# Antibody Fv replacements against a putative Nocardia gamma-glutamylcyclotransferase

Target, whose residues carry no chain label below: MQDYGATPAAGDAEVNEPGDEPRAAFPRAVAAGDALFAYGTLQFAPVLAALLGRAPRLRLGVARDWRVAALPGRRYPGLVPAAGRIAAGFVLGGLTRAEWEILDRFEDAEYDLRPIRVVLAPDGDEADPGETRAILSYVWTAEVTAADWLPETFAREELTAYVDRCERWRENGMPSEGW

Starting Fv, numbered sequentially along VH and VL: VH: QVQLPESGPRLVKPSETLSLTCSVSGESISNSELAWTWIRQHPGKGLEWIGNIGYEGSTTYSPSLKTRLTISIDTSKNQFYLRLNSATAADTAVYYCARGFIMILSEDHSYQLMYVWGQGTTVTVSS VL: DIVMTQSPLSLPVTPGEPASISCRSSQSLLHSNGKNFLDWYLQKPGQSPQLLIYLAPLRFSGVPDRFSGSGSGTYFTLKISRVEAEDVGVYYCMQSRQEPFTFGQGTKVEIK

Predicted complex (target, then binder):
């Protein structure tokens, strides 16, 4: 049975290995039910509620050989290849096409939405350990700083104001500028 | 299916050693992604974490039990063990073994997802 | 040791009504990685504990949508939107932010 947290894996789809050079264009086509690996601001339930009107089912995921980098001039992070590093986040399952359109419109144009390899927490099957799947994620394509983006610092110092901005963005018709 | 039956004497005299075995079936205990855990539940009270062991033999113990506690593993028998020396009536409890799946969240921090538990075995420490 | 305090300790419920259980920790369970190391378990009568919520608010697979976890830092809540008869038992919060891992005292949920 498919629940709201289901992640129809793109298991046979092309998977970008860490270290691949970002390209200017990437496919934006998604299907209802495709999952998203959220490593940054989208892993916070209040942000998801502000953008989508609900918090999707979340599942723990880890992307090896990636890091969550602080970005020049932005409050939100970027996921970039980094050998030996680990990016932990949540996998959002059961996203509708309308929800995908909201997220894609919300995200900075310099993100490239593409499948990456994610190690998932076990999903109820006692004999199966965690598994690796191809899951869509917003990979950053521009400059980063040397600093890692710190989710606890964001939660403590930025989250409340960020949620307010997300709510206003929705109330204002989801404008394409001003992030 | 993975099963974690606990076994050992149900009655232990004060000052003796409490010894329990967790027999793992349905998977190999020799797995770097897993940690093997003992937890106990005192009569009419809540749960208490005792400690865990990785397949390589590395252990972490509850500080309150550390001086009396040994957790060990035998990968050839697919078992891990609890020994608690100098038992007292306060050690009367239901003892559970559990499996933690290790998710490495960063280079220096991990999380143990404990969703596989044994059925528990009651041990009474009494004269 | 991080002390975990649950409230209430006993919660009689009527089927179909909501229920809410709180859990407070003596230290923050929020890690620098942004995750709250707080899990919820249900121990049904005569059974071993079963995982409901991990790294709050993540719902474990197979757990019905009526269960939800919320909170951050030192205060957490488990909610059951509509209690069913199969939900009776003792609910425990547990922290794994630091060793030793510690549990709350338990909240016994039973039908009125």
């Amino acid at each position: 049975m498919q629940d709201y947290g289901a992640t129809p894996a793109a298991g046979d789809a092309e998977v970008n290995e860490p270290g691949d050079e970002p390209r200017a264009a990437f496919p934006r086509a998604v299907a209802a039910g495709d999952a998203l690996f959220a490593y940054g601001t989208l892993q916070f339930a209040p942000v998801l509620a502000a953008l989508l009107g609900r918090a999707p089912r979340l599942r723990l995921g880890v992307a090896r050989d990636w890091r969550v980098a602080a970005l020049p001039g932005r409050r939100y992070p970027g996921l970039v290849p980094a050998a030996g590093r680990i990016a932990a986040g949540f996998v959002l399952g059961g996203l509708t096409r309308a929800e995908w359109e909201i997220l894609d419109r919300f995200e900075d144009a310099e993100y490239d939405l593409r499948p990456i390899r994610v190690v998932l927490a076990p999903d109820g099957d006692e004999a199966d350990p965690g598994e690796t799947r191809a899951i869509l994620s917003y990979v950053w394509t521009a400059e980063v700083t040397a600093a890692d983006w710190l989710p606890e610092t964001f939660a403590r110092e930025e989250l409340t104001a960020y949620v307010d901005r997300c709510e206003r963005w929705r109330e204002n018709g989801m404008p394409s500028e001003g992030w | 299916q993975v099963q974690l039956p606990e076994s050992g004497p149900r009655l232990v005299k004060p000052s003796e050693t409490l010894s329990l075995t967790c027999s793992v079936s349905g998977e190999s205990i020799s797995n770097s992604e897993l940690a093997w855990t003992w937890i106990r539940q005192h009569p009419g009270k809540g749960l208490e974490w005792i400690g865990n062991i990785g397949y390589e033999g590395s252990t972490t113990y509850s500080p309150s039990l550390k001086t009396r506690l040994t957790i060990s593993i035998d990968t050839s028998k697919n078992q891990f063990y609890l020994r608690l020396n100098s038992a007292t009536a306060a050690d009367t409890a239901v003892y559970y073994c559990a499996r933690g799946f290790i998710m490495i969240l960063s280079e220096d921090h991990s999380y143990q997802l404990m969703y596989v538990w044994g059925q528990g075995t009651t041990v009474t420490v009494s004269s | 040791d991080i002390v975990m305090t649950q409230s209430p300790l006993s919660l009689p419920v009527t089927p179909g009504e909501p229920a809410s259980i709180s859990c407070r920790s003596s230290q923050s369970l929020l890690h620098s990685n942004g995750k709250n190391f707080l899990d919820w378990y249900l121990q049904k009568p005569g059974q071993s504990p079963q995982l409901l919520i991990y790294l709050a608010p993540l719902r474990f697979s197979g757990v019905p949508d009526r269960f939800s976890g919320s909170g951050s830092g030192t205060y957490f809540t488990l909610k059951i939107s509509r209690v069913e008869a199969e939900d009776v038992g003792v609910y425990y919060c547990m922290q794994s932010r630091q060793e030793p891992f510690t549990f709350g005292q338990g909240t016994k949920v039973e039908i009125k």

All structures and binding effects here are computed predictions, not measurements.

## Mutant 1

In which direction does VH R99W/S106H/L113F with VL L55F push binding? In the parent, initially the starting Fv, VH Arg99 hydrogen-bonds to the Glu126 backbone, VH Ser106 grazes Ile86, VH Leu113 meets Pro122, and VL Leu55 meets Leu60.

Prediction: Sharply downward. No reliable bound arrangement emerges. Four bulkier side chains may crowd the interface, but none can be singled out.

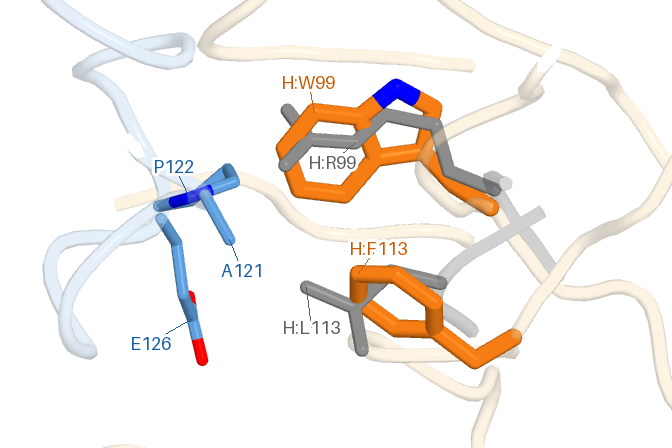
VH L113F/R99W overlaid on the parent's pose near Ala121, Pro122 and Glu126, with old side chains gray, new ones orange and target residues blue. The close-ups each come from a single predicted structure, whose polar contacts are dashed; the discussion ignores those that don't recur across predictions.

## Mutant 2

Does VH L105Y with VL S32V/L58Y weaken or strengthen association? VH Leu105 rests on Leu60 and Ala88, the VL Ser32 backbone bonds to Glu152, and VL Leu58 covers target Leu58, Leu60 and Phe90.

Prediction: Weakens it greatly. The model cannot place this mutant confidently. Perhaps the tyrosines are too large for the hydrophobic strand surface.

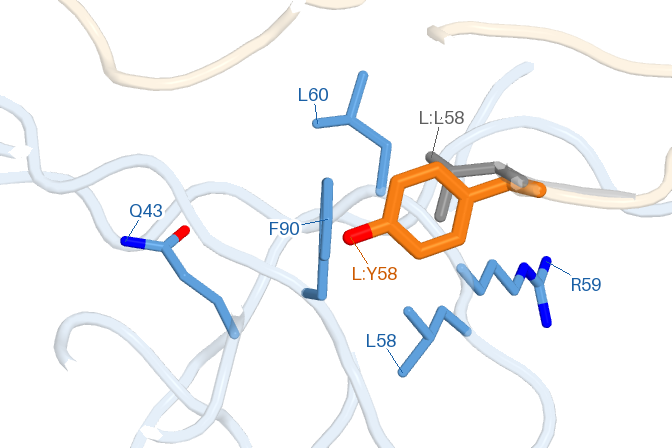
VL L58Y overlaid on the parent's pose near target Leu58, Leu60 and Phe90.

## Mutant 3

True or false: VH F101Y with VL K35R/L55F changes binding very little. VH Phe101 lies against Pro122, Pro129 and Gly130. VL Lys35 bonds to Gln43 and touches Phe90, while VL Leu55 touches Leu60.

Prediction: False; binding deteriorates. VH Tyr101 keeps its partners, VL Arg35 bonds to the Gln43 backbone, and VL Phe55 adds Phe90. However, VH Glu107 loses its salt bridge to Arg85 and VL Tyr54 its packing on Leu60, suggesting that the larger residues disturb their neighbours.

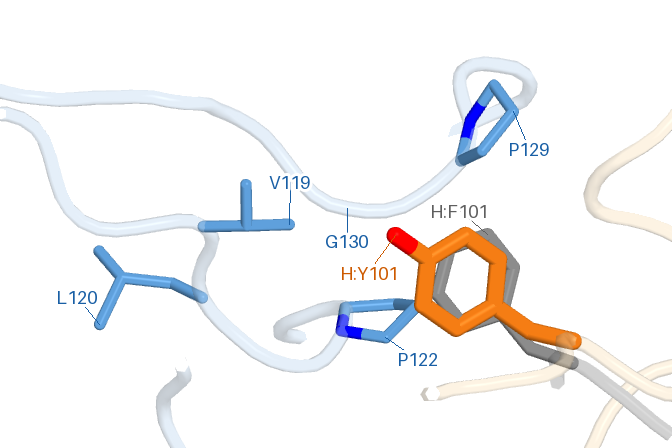
VH F101Y beside Pro122, Pro129 and Gly130.

## Mutant 4

In which direction does VH E33D with VL H31N/G34A push binding? The old contacts are faint: VH Glu33 with Pro129, VL His31 with Glu152, and VL Gly34 with Pro151 and Glu152.

Prediction: Upward, and this mutant becomes the parent. VL Ala34 settles against Phe44 and Pro151, and VL Lys35 gains Gly89. VH Asp33 has no stable partner, and VL Asn31 remains peripheral. The alanine's methyl plausibly fills a small hydrophobic gap, though its effect is not isolated.

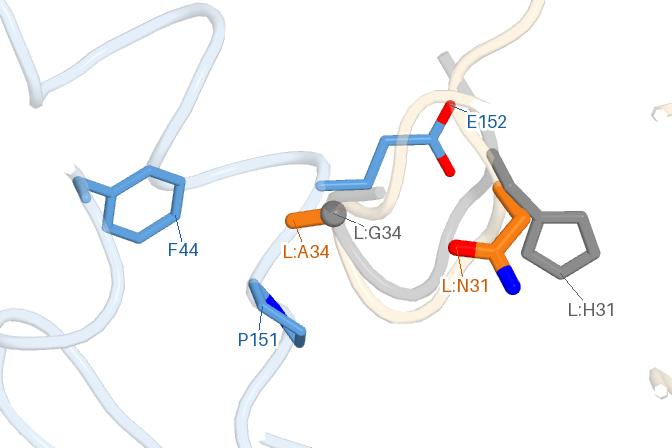
VL G34A/H31N beside Phe44, Pro151 and Glu152.

## Mutant 5

Does VH Y115K with VL A34W/F60E weaken or strengthen association? VH Tyr115 touches Pro122 and bonds to the Asp125 backbone. VL Ala34 meets Phe44 and Pro151, and VL Phe60 skims Arg57, Pro122 and Gly124.

Prediction: Weakens it greatly. VL Trp34 extends to Glu152 and Ala155, and both new charged residues bond to the Gly124 backbone. But VH Lys115 abandons Pro122, and VL Glu60 sits near the likewise negative Asp123. Lost packing and repulsion probably outweigh the additions.

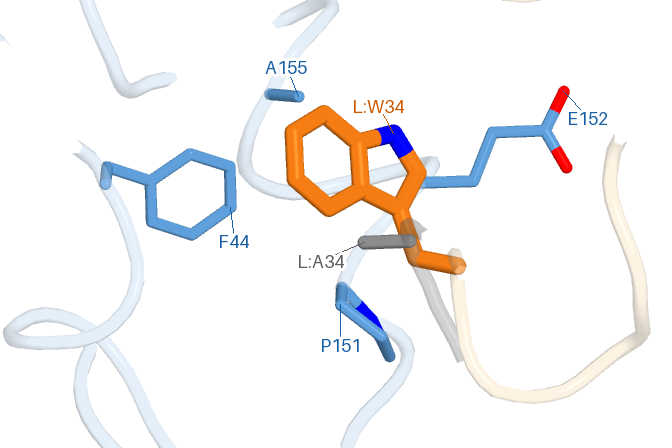
VL A34W beside Phe44, Pro151, Glu152 and Ala155.

## Mutant 6

True or false: VH Y115A with VL L58Y/F60Y changes binding very little. VH Tyr115 engages Pro122 and Asp125, VL Leu58 the hydrophobic strands, and VL Phe60, lightly, Arg57, Pro122 and Gly124.

Prediction: False; binding deteriorates. VL Tyr60 bonds to Arg57 and the Gly124 backbone, but VH Ala115 loses touch with the target and VL Tyr58 leaves Leu60. Uncovering these nonpolar spots may cost more than the bonds return.

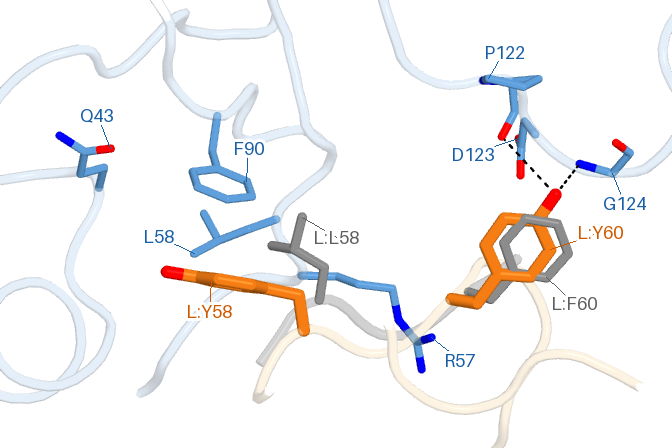
VL L58Y/F60Y near target Arg57, Leu58, Phe90 and Gly124.

## Mutant 7

In which direction does VH F101Y/Y115F with VL L55D/L58V push binding? Both VH rings touch Pro122, with VH Tyr115 also bonding to Asp125, and both VL leucines touch Leu60.

Prediction: Sharply downward. VH Tyr101 keeps its contacts, while VH Phe115, lacking the hydroxyl, holds none steadily. Both new VL residues leave Leu60, and VL Asp55 lies against Phe90. Placing a carboxylate on that nonpolar surface is probably costly.

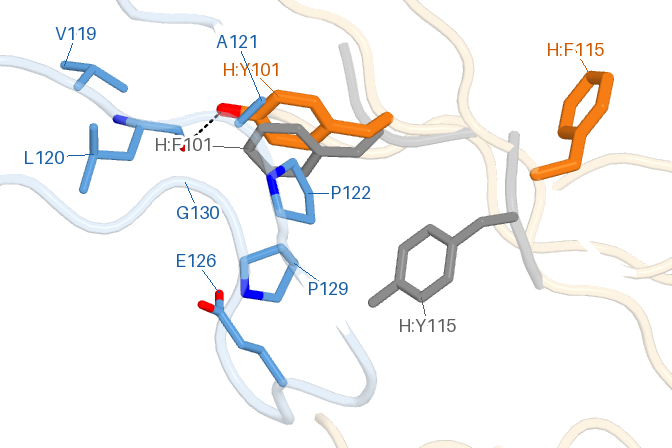
VH F101Y/Y115F near Pro122, Glu126, Pro129 and Gly130.

## Mutant 8

Does VH R99V/Y111K/Y115W with VL L58G weaken or strengthen association? VH Arg99 bonds to Glu126, VH Tyr111 brushes Leu60, VH Tyr115 engages Pro122 and Asp125, and VL Leu58 covers the strands.

Prediction: Does neither, so the parent stays. VH Val99 and VL Gly58 largely disengage, but VH Trp115 spans Pro122 and Pro129, and VH Lys111 lies along Leu60. VL Pro57 now reaches target Leu58 and Phe90, perhaps using the room glycine leaves. Gains and losses seem to cancel.

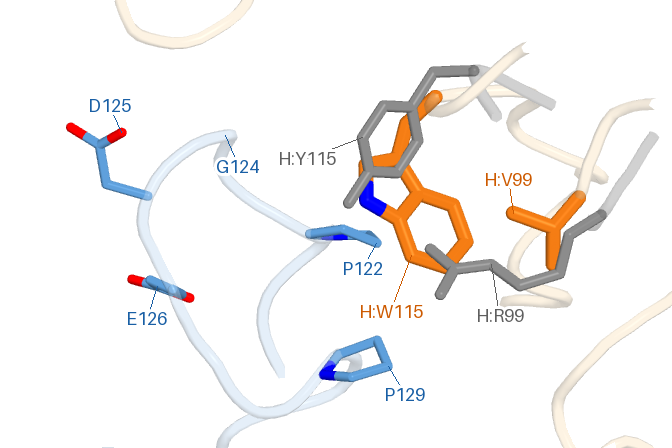
VH Y115W/R99V near Pro122, Glu126 and Pro129.

## Mutant 9

True or false: VH F101Y with VL L58M/S61R changes binding very little. VH Phe101 touches Pro122, Pro129 and Gly130, VL Leu58 covers the strands, and VL Ser61 hydrogen-bonds to Asp123.

Prediction: False; binding deteriorates badly. VH Tyr101 trades Gly130 for a bond to the Pro129 backbone, and VL Met58 adds target Arg59. VL Arg61 bonds to Asp123 through its backbone, forming no salt bridge. These contacts do not explain so large a drop.

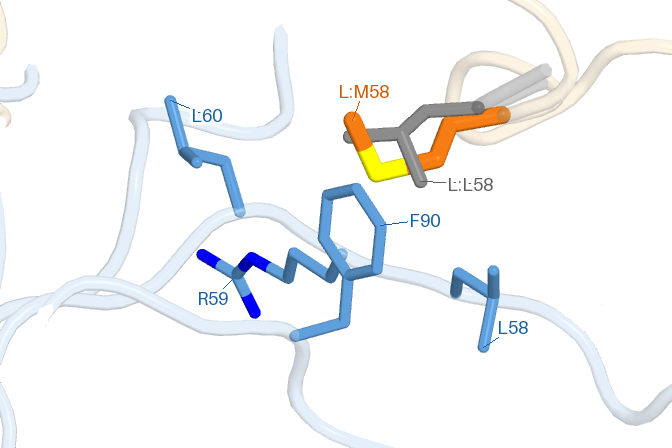
VL L58M beside target Leu58, Arg59, Leu60 and Phe90.

## Mutant 10

In which direction does VH Y115H/V116I with VL N33G push binding? VH Tyr115 engages Pro122 and Asp125, VH Val116 meets Glu126, and VL Asn33 grazes Pro151.

Prediction: Nowhere; it stays put, as does the parent. VH His115 keeps Pro122 without the Asp125 bond, and VH Ile116 leaves Glu126. VL Gly33 stays marginal, while VL Ser32 gains a backbone bond with Glu152. A ring that still reaches Pro122 may suffice.

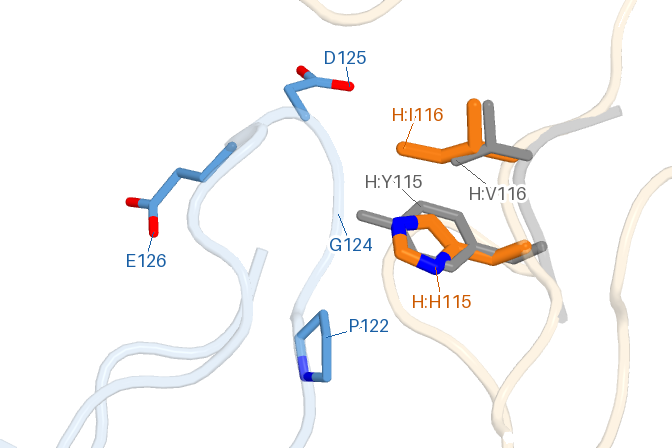
VH Y115H/V116I near Pro122, Asp125 and Glu126.

## Mutant 11

Does VH R99T/L105H with VL S28K/Y54L weaken or strengthen association? VH Arg99 bonds to Glu126, and VH Leu105 rests on Leu60 and Ala88. VL Ser28 has no stable partner, while VL Tyr54 bonds to the Leu60 backbone and touches Ala121.

Prediction: Weakens it greatly. No trustworthy complex emerges. Removing two hydrogen-bonding side chains while putting polar histidine on a hydrophobic patch may be responsible.

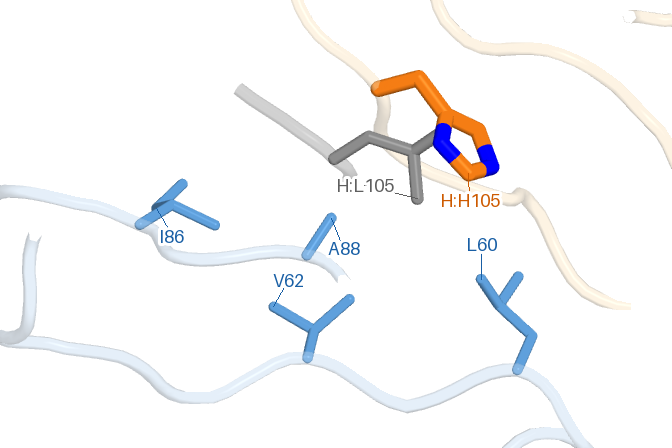
VH L105H overlaid on the parent's pose near Leu60, Val62, Ile86 and Ala88.

## Mutant 12

True or false: VH R99K/M103Y/L113A with VL R59Y changes binding very little. VH Arg99 bonds to Glu126, and VH Leu113 touches Pro122. VH Met103 nestles among Leu60, Val62, Val119, Leu120 and Ala121. The VL Arg59 backbone bonds to Arg57, despite their like charges.

Prediction: False; binding deteriorates badly. VH Tyr103 adds bonds to the Gly61, Val62 and Val119 backbones. Yet VH Lys99 only skims Asp125, VH Ala113 disengages, and VL Tyr59 touches Arg57 without bonding. The ring at VH 103 may displace its neighbours, since VH Leu105 also loses Ala88.

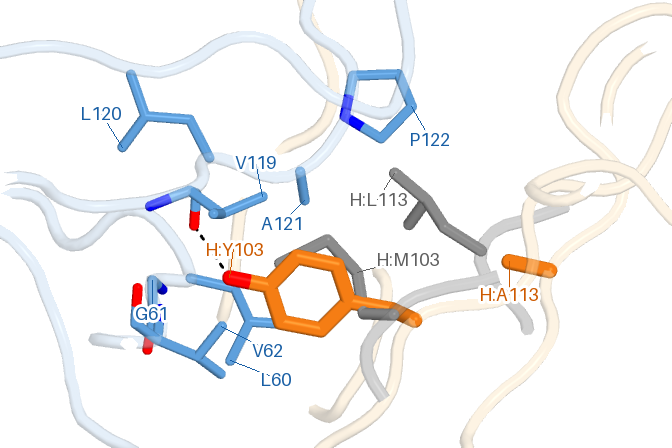
VH M103Y/L113A near Leu60, Val62, Val119 and Pro122.

## Mutant 13

In which direction does VH Y115D with VL L30V/S32I/R59Q push binding? VH Tyr115 engages Pro122 and Asp125. VL Leu30 meets Glu152, VL Ser32 brushes Pro151 and Glu152, and VL Arg59 bonds to Arg57.

Prediction: Sharply downward. VL Val30 keeps Glu152 and VL Ile32 gains a backbone bond to it, but VL Gln59 nearly loses Arg57. VH Asp115 retains only Pro122, and its charge probably suits this acidic loop poorly.

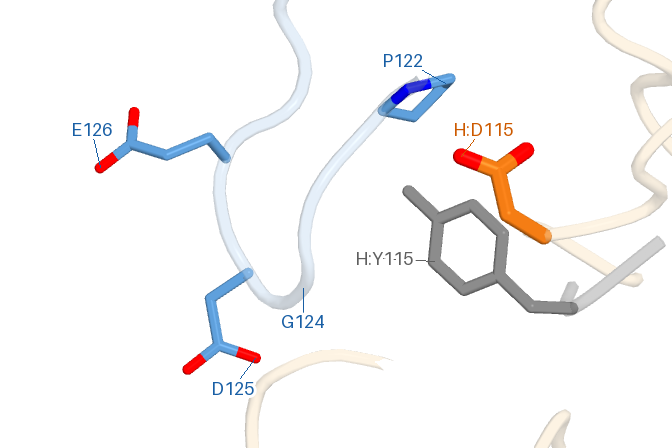
VH Y115D near Pro122, Asp125 and Glu126.

## Mutant 14

Does VH L105P with VL S32N/F60Y weaken or strengthen association? VH Leu105 rests on Leu60 and Ala88. VL Ser32 brushes Pro151 and Glu152, and VL Phe60 skims Arg57, Pro122 and Gly124.

Prediction: Weakens it greatly. VL Tyr60 again bonds to Arg57 and Gly124, and VL Asn32 stays peripheral. VH Pro105 scarcely reaches Leu60 and Ala88, so lost packing or a distorted CDR-H3 is a likely cause.

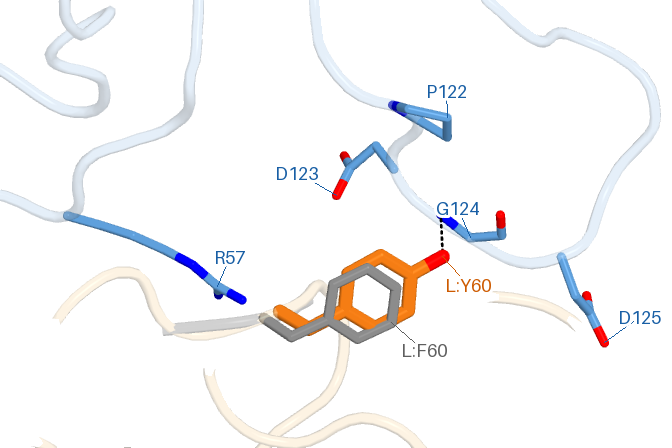
VL F60Y near Arg57, Asp123 and Gly124.

## Mutant 15

True or false: VH M103L with VL P57Q/L58A/F60Y changes binding very little. VH Met103 spans Leu60, Val62 and Val119 to Ala121. VL Pro57 has no stable partner, VL Leu58 covers the strands, and VL Phe60 makes only glancing contacts.

Prediction: False; binding improves, making this the parent. VH Leu103 concentrates on Leu60, Gly61 and Val62. VL Ala58 keeps only target Leu58, while VL Gln57 reaches that leucine and Phe90 and bonds to the Gln43 backbone. VL Tyr60 touches Asp123 and bonds to the Gly124 backbone. Alanine may make room for glutamine, though the four replacements share the credit.

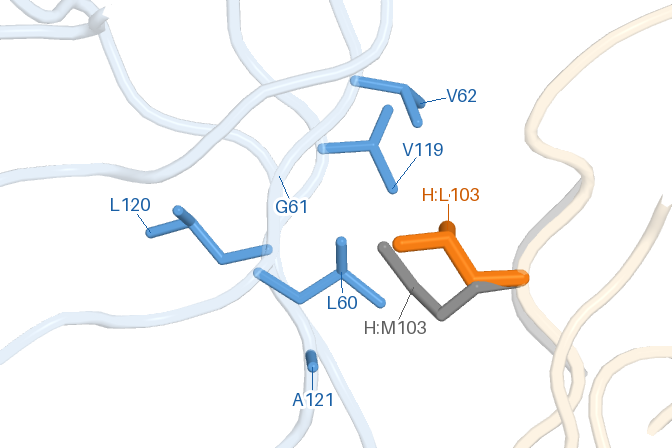
VH M103L near Leu60, Gly61 and Val62.

## Mutant 16

In which direction does VH L103F with VL L30Y/S32T/Y54F push binding? VH Leu103 covers Leu60 to Val62. VL Leu30 meets Glu152 and Arg156, VL Ser32 brushes Pro151 and Glu152, and VL Tyr54 lies on Leu60, bonding to its backbone.

Prediction: Sharply downward. VH Phe103 adds Val119 to Ala121 and VL Thr32 meets Glu152, but VL Tyr30 loses Arg156. VL Phe54 cannot keep the Leu60 bond, and VL Gln57 loses its bond to Gln43. Those missing anchors probably outweigh the extra packing.

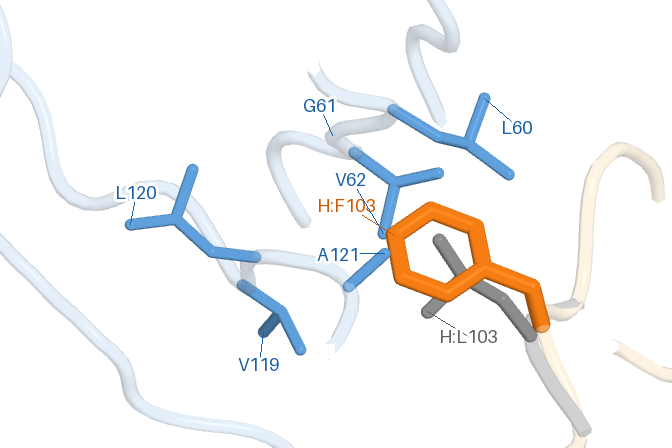
VH L103F near Leu60, Val62, Val119 and Ala121.

## What this target wants

Mutant 15 is the best overall, predicted to bind far better than the start. It carries VH E33D/M103L and VL H31N/G34A/P57Q/L58A/F60Y.

Final sequence: VH: QVQLPESGPRLVKPSETLSLTCSVSGESISNSDLAWTWIRQHPGKGLEWIGNIGYEGSTTYSPSLKTRLTISIDTSKNQFYLRLNSATAADTAVYYCARGFILILSEDHSYQLMYVWGQGTTVTVSS VL: DIVMTQSPLSLPVTPGEPASISCRSSQSLLNSNAKNFLDWYLQKPGQSPQLLIYLAQARYSGVPDRFSGSGSGTYFTLKISRVEAEDVGVYYCMQSRQEPFTFGQGTKVEIK

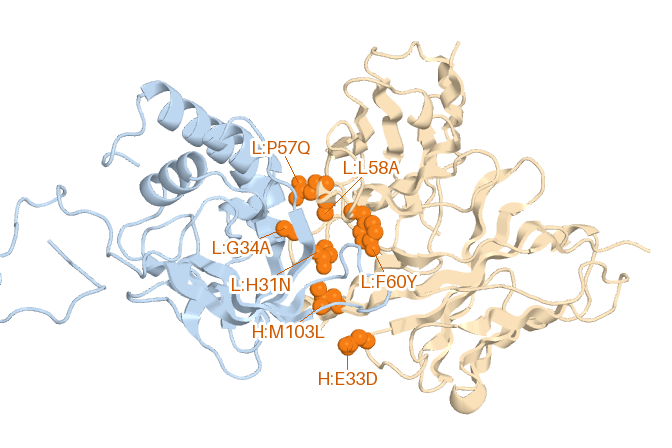
The final complex, with the target pale blue, the binder pale orange and changed side chains as orange spheres.

The predictions favor moderately sized aliphatic residues on the strands around Leu60, notably leucine at VH 103, VH 105 and VL 55. They favor tyrosine at VL 54, bonding to the Leu60 backbone, and a small residue at VL 58, with VL Gln57 and VL Lys35 reaching Gln43 and Phe90. Alanine at VL 34 suits Phe44 and Pro151.

Along the loop from Pro122 to Gly130, they favor rings and backbone hydrogen bonds: VH Phe101, VH Tyr115, VL Tyr60 and VH Arg99. Tryptophan or histidine at VH 115 and valine at VH 99 appear tolerable in the combinations tried.

They disfavor aromatics at VH 103 and VH 105, tyrosine at VH 101, replacing VL Ser32, and acidic residues against Phe90 or the acidic loop. Because every mutant combines replacements, these preferences remain inferences, and added contacts alone do not ensure stronger predicted binding.